# Fitting an antibody Fv to Ribonuclease Z

A lysine on a strand near the N-terminus marks this site on Ribonuclease Z from Bacteroidota. In the starting antibody complex, it meets an aromatic ring, a carboxylate and backbone hydrogen bonds. The structures and binding effects described here are a prediction model's presumably reasonable guesses, not measurements.

Target sequence: MKVTTKGHTIIIKDTEGNIVAFLEKINNQYNSFKEHNLILDISHDKSVDVKSITIFSDLAKKHKKEKKSLVLVAQDIDYNKVPASIIVVPTQLEAHDMIEMDEIERDLGF

Starting Fv: VH: QVQLQESGAGLVKPSETLSLTCGVAGGSLRGDLLSWIRQPPGKGLEWIGEIFNLRSTNYNPSLKSRVTISVDTSKSQFSLKLSSVTAADTAVYYCAREDRPDDDTYQLDYWGQGTLVTVSS VL: DIQMTQSPSILSASVGDRVTITCRASQSTDDPVAWYQQKPGKAPTLVIYDDTILYSGVPSRFSGTESGTEFTLTISSLQPDDFATYYCQQDVLFVVTFGQGTKLEIK

Numbering is sequential along each chain. Binder residues are marked VH or VL, and all others, including that lysine, Lys6, belong to the target. Each round edits the parent sequence, meaning the best design so far.

## Round 1: VH Ser56Glu

VH Ser56Glu gives a better predicted binder and is carried forward. In CDR-H2, serine rests against Gly7, while the longer glutamate also reaches His8, and CDR-H3 gains contacts with Thr4, Lys6 and Ile11. These gains presumably outweigh placing a negative charge near target Glu103.

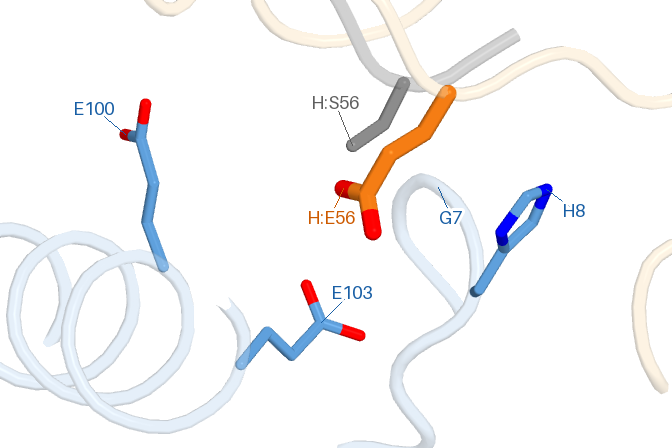
VH Ser56Glu, with the old side chain gray, the new one orange, and target Gly7, His8, Glu100 and Glu103 blue. These views use one predicted model apiece and draw its polar contacts as dashes; some don't hold up in repeat predictions, and the text doesn't count them.

## Round 2: VH Phe52Asn/VL Asp30Tyr

VH Phe52Asn/VL Asp30Tyr is expected to reduce affinity greatly and is dropped. In the parent sequence, VH Phe52 lies against Lys6, Gly7 and His96, while VL Asp30 pairs backbones with Val3. The variant cannot be placed reliably on the target. Losing the ring or crowding the strand could each be responsible.

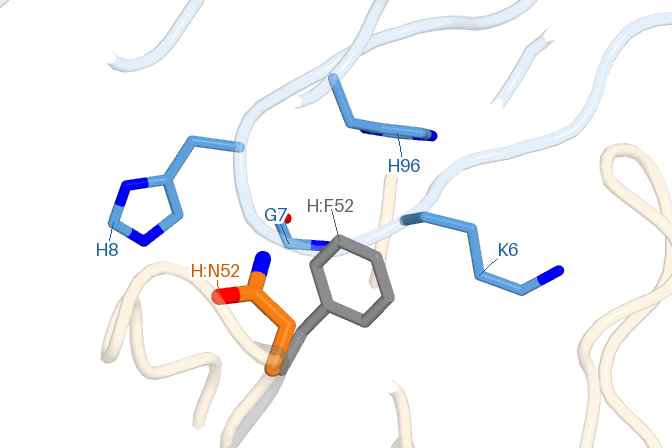
VH Phe52Asn overlaid on the parent's pose, with target Lys6, Gly7, His8 and His96.

## Round 3: VH Asn58Gln/VL Asp50Gln

The VH Asn58Gln/VL Asp50Gln variant is a poorer predicted binder and is set aside. VH Gln58 keeps the hydrogen bond to the Gly7 backbone, but VL Gln50 gives up CDR-L2's salt bridge to Lys2. That lost charge pair is a plausible cause, although neither edit is tested alone.

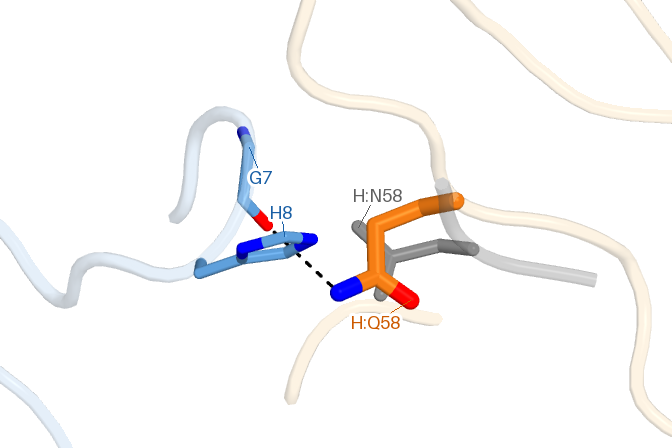
VH Asn58Gln beside target Gly7 and His8.

## Round 4: VH Phe52Asp/VL Phe94Ser

With VH Phe52Asp/VL Phe94Ser, the design is a far poorer predicted binder, so both phenylalanines stay. VL Phe94, in CDR-L3, covers Thr5, Gly7 through Ile10, and His36. Small polar side chains probably cannot replace the surface these rings bury, but the variant yields no trustworthy complex, and the edits' effects cannot be separated.

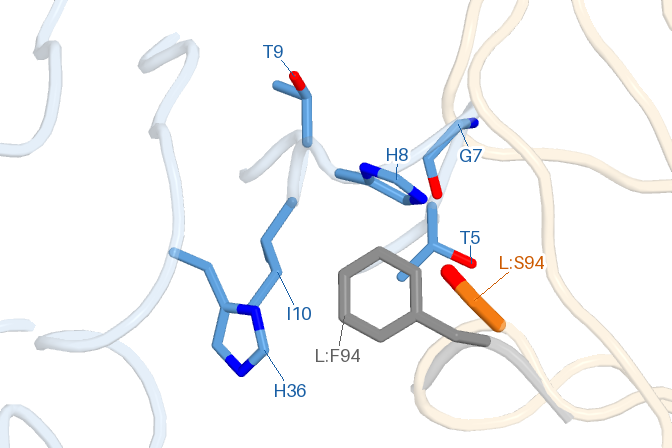
VL Phe94Ser overlaid on the parent's pose, with target Thr5, Gly7 through Ile10, and His36.

## Round 5: VH Asp102Tyr

VH Asp102Tyr is expected to enhance affinity and joins the parent sequence. This CDR-H3 position trades a backbone hydrogen bond with Lys6 for packing against Leu93 and His96 on a target helix. Its neighbours, VH Pro101 and VH Asp103, take up backbone bonds to Lys6. An aromatic ring likely suits this partly hydrophobic patch better than a carboxylate.

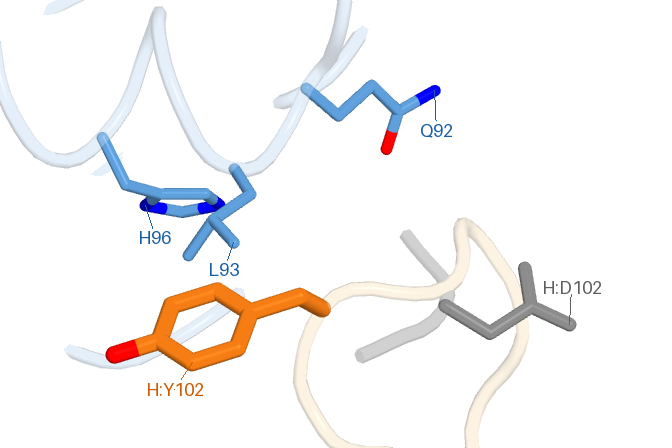
VH Asp102Tyr with target Gln92, Leu93 and His96.

## Round 6: VH Thr105Tyr

A poorer predicted binder results from VH Thr105Tyr, which is discarded. The position keeps its backbone bond to Lys6, but VH Pro101 and VH Asp103 lose theirs, and VH Glu56 loses a hydrogen bond to His8. The bulky ring may shift CDR-H3 without earning any packing in return.

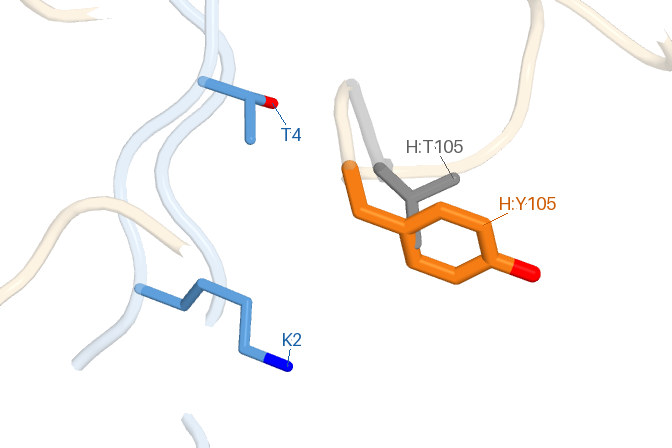
VH Thr105Tyr near target Lys2 and Thr4.

## Round 7: VH Asp103Thr/VL Asp31Thr

Together, VH Asp103Thr/VL Asp31Thr make a better predicted binder, and both are kept. VH Thr103 preserves the backbone bond to Lys6. In CDR-L1, VL Thr31 hydrogen-bonds to the backbone of Val3, a residue the aspartate only grazes. Closer contact there or the removal of negative charge may help, but neither edit can be credited individually.

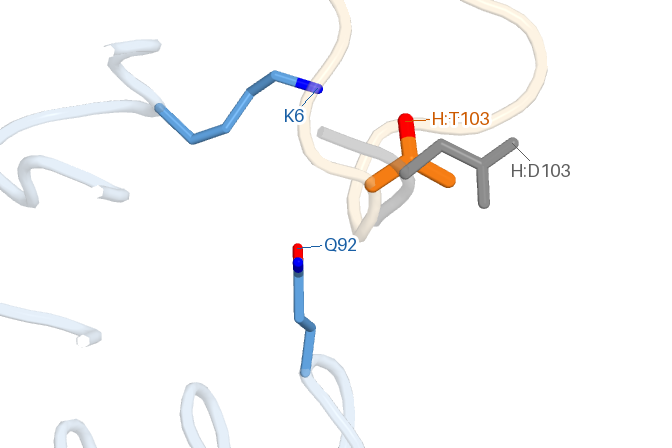
VH Asp103Thr with target Lys6 and Gln92.

## Round 8: VH Asp104Arg

VH Asp104Arg is expected to reduce affinity, so the aspartate remains. From CDR-H3, it forms salt bridges with Lys2 and Lys13 and hydrogen-bonds to Gln92, whereas arginine offers only a backbone bond to Lys6. Although Asp41 is close by, the lysines appear to make this a place for negative charge.

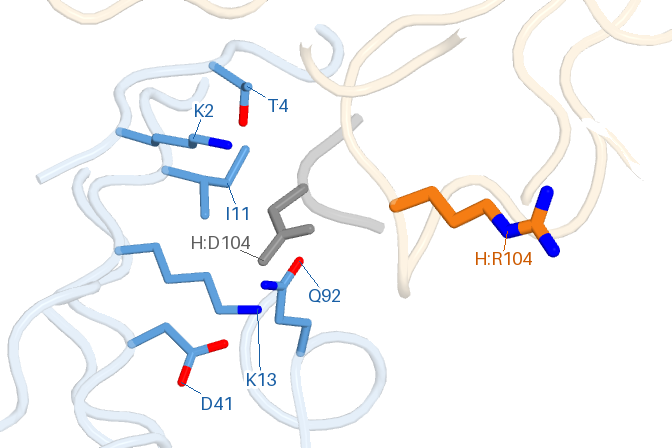
VH Asp104Arg among target Lys2, Thr4, Ile11, Lys13, Asp41 and Gln92.

## Round 9: VH Thr103Gln

Predicted affinity is about the same with VH Thr103Gln, and the parent sequence stands. Both residues make a backbone hydrogen bond with Lys6, as aspartate does, suggesting that this contact depends little on the side chain.

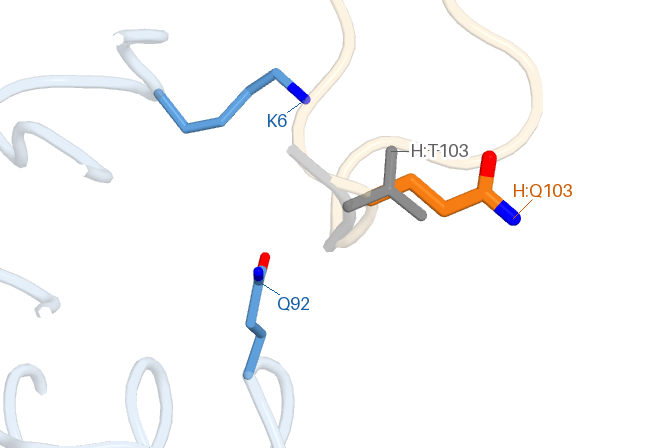
VH Thr103Gln beside target Lys6 and Gln92.

## Round 10: VH Thr57Ser

VH Thr57Ser gives a comparable predicted binder and is not adopted. The backbone bond from this CDR-H2 position to His8 survives, so threonine's extra methyl group seems to contribute little.

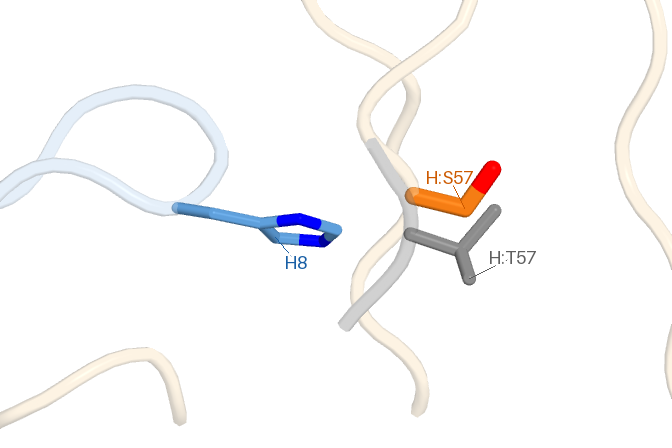
VH Thr57Ser next to target His8.

## Round 11: VH Arg30Lys

VH Arg30Lys is expected to leave affinity essentially unchanged, and arginine stays. Its salt bridge from CDR-H1 to target Glu100 dwindles to a glancing contact with lysine. The pairing may be worth little because water competes well for both charges.

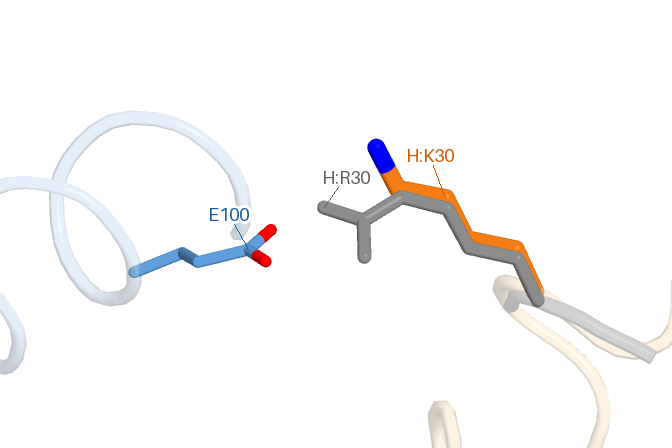
VH Arg30Lys with target Glu100.

## Round 12: VL Leu93Asp

The VL Leu93Asp variant is neither a better nor a poorer predicted binder and is not kept. CDR-L3 loses the leucine's contact with Ile10, while VH Asp104 exchanges its Lys2 contacts for Asp41 and His44. Either the lost packing is minor or the rearrangement compensates for it.

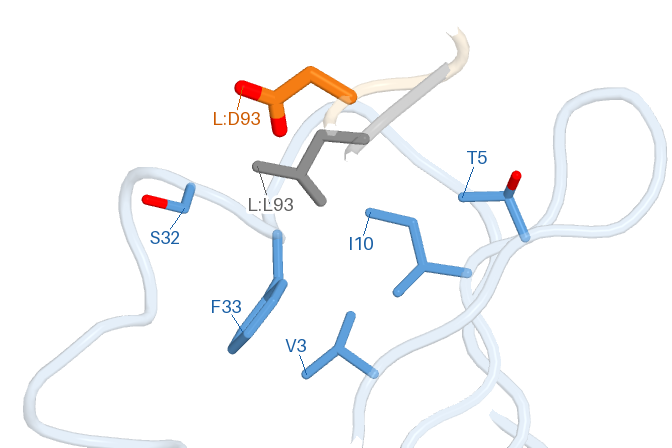
VL Leu93Asp with target Val3, Thr5, Ile10, Ser32 and Phe33.

## Round 13: VH Asn58Phe/VL Leu93Lys

VH Asn58Phe/VL Leu93Lys is expected to reduce affinity sharply and is dropped. The original residues bond to the Gly7 backbone and touch Ile10, respectively, and no dependable binding mode emerges for their replacements. Since VL position 93 tolerates aspartate, suspicion falls on swapping a hydrogen-bonding amide for a bulky ring. Lysine carries the opposite charge, however, and could also contribute.

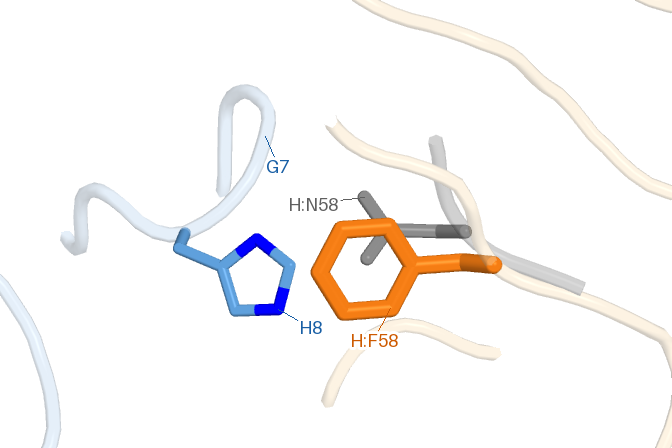
VH Asn58Phe overlaid on the parent's pose, with target Gly7 and His8.

## Round 14: VL Thr31Tyr

With VL Thr31Tyr, predicted affinity holds level, and threonine is retained. Packing against Val3 replaces the hydrogen bond to its backbone, and VL Leu93 gains contact with Phe33. The new packing may offset the lost bond, which does not appear essential.

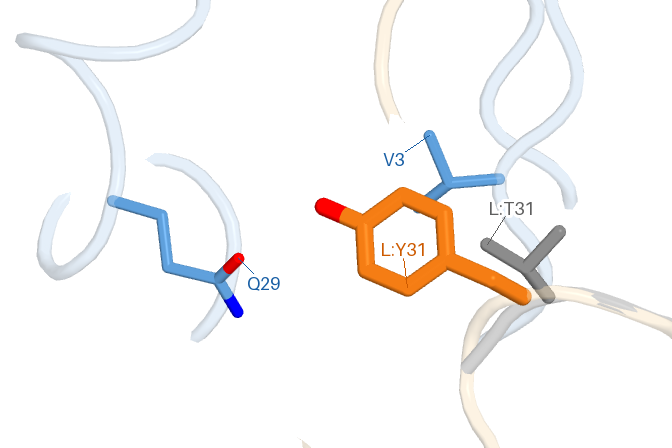
VL Thr31Tyr near target Val3 and Gln29.

## Round 15: VL Asp30Asn

VL Asp30Asn yields an equivalent predicted binder, leaving the parent sequence unchanged. Either residue rests on Met1 and pairs backbones with Val3, so the negative charge seems dispensable here.

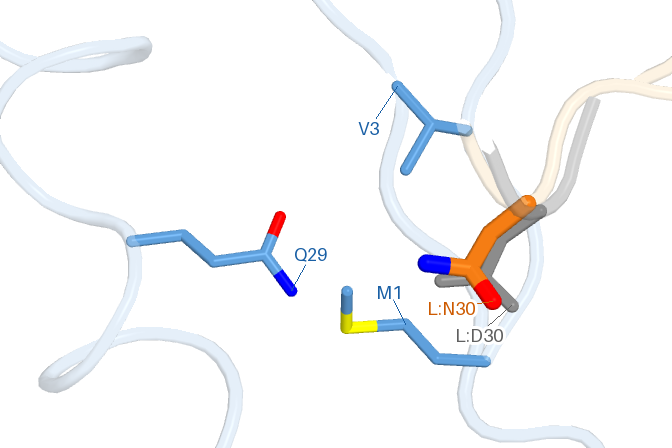
VL Asp30Asn with target Met1, Val3 and Gln29.

## The resulting design

The best design overall comes from round 7 and carries VH Ser56Glu/Asp102Tyr/Asp103Thr with VL Asp31Thr. It is a far better predicted binder than the start, and its interface is modelled with confidence.

Final Fv: VH: QVQLQESGAGLVKPSETLSLTCGVAGGSLRGDLLSWIRQPPGKGLEWIGEIFNLRETNYNPSLKSRVTISVDTSKSQFSLKLSSVTAADTAVYYCAREDRPYTDTYQLDYWGQGTLVTVSS VL: DIQMTQSPSILSASVGDRVTITCRASQSTDTPVAWYQQKPGKAPTLVIYDDTILYSGVPSRFSGTESGTEFTLTISSLQPDDFATYYCQQDVLFVVTFGQGTKLEIK

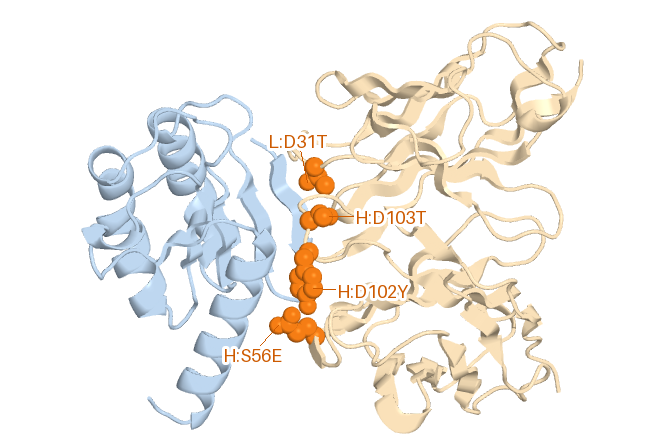
The whole final complex, with the target pale blue, the binder pale orange and side chains that differ from the start as orange spheres.

## What this target wants from a binder

The predictions favor a binder that follows the target's N-terminal strand with backbone hydrogen bonds, from CDR-L1 at Val3 through CDR-H3 at Lys6 to CDR-H2 at His8. Aromatic rings at VH 52, VH 102 and VL 94 supply packing, though only VH 102 is tested alone. Near Gly7 and His8, the favored design has glutamate at VH 56 and asparagine at VH 58.

Acidic side chains appear well placed where they meet lysines: VH Asp104 at Lys2 and Lys13, VL Asp50 at Lys2, and the unedited VH Glu98 at Lys6. Neutral residues suit VH 103 and VL 31, while VH 30, VH 57, VL 30 and VL 93 tolerate the single edits tried.

The predictions argue against arginine at VH 104 and tyrosine at VH 105. On the less direct evidence of paired edits, they also discourage making the interface phenylalanines small and polar, neutralizing VL Asp50, or putting a ring at VH 58.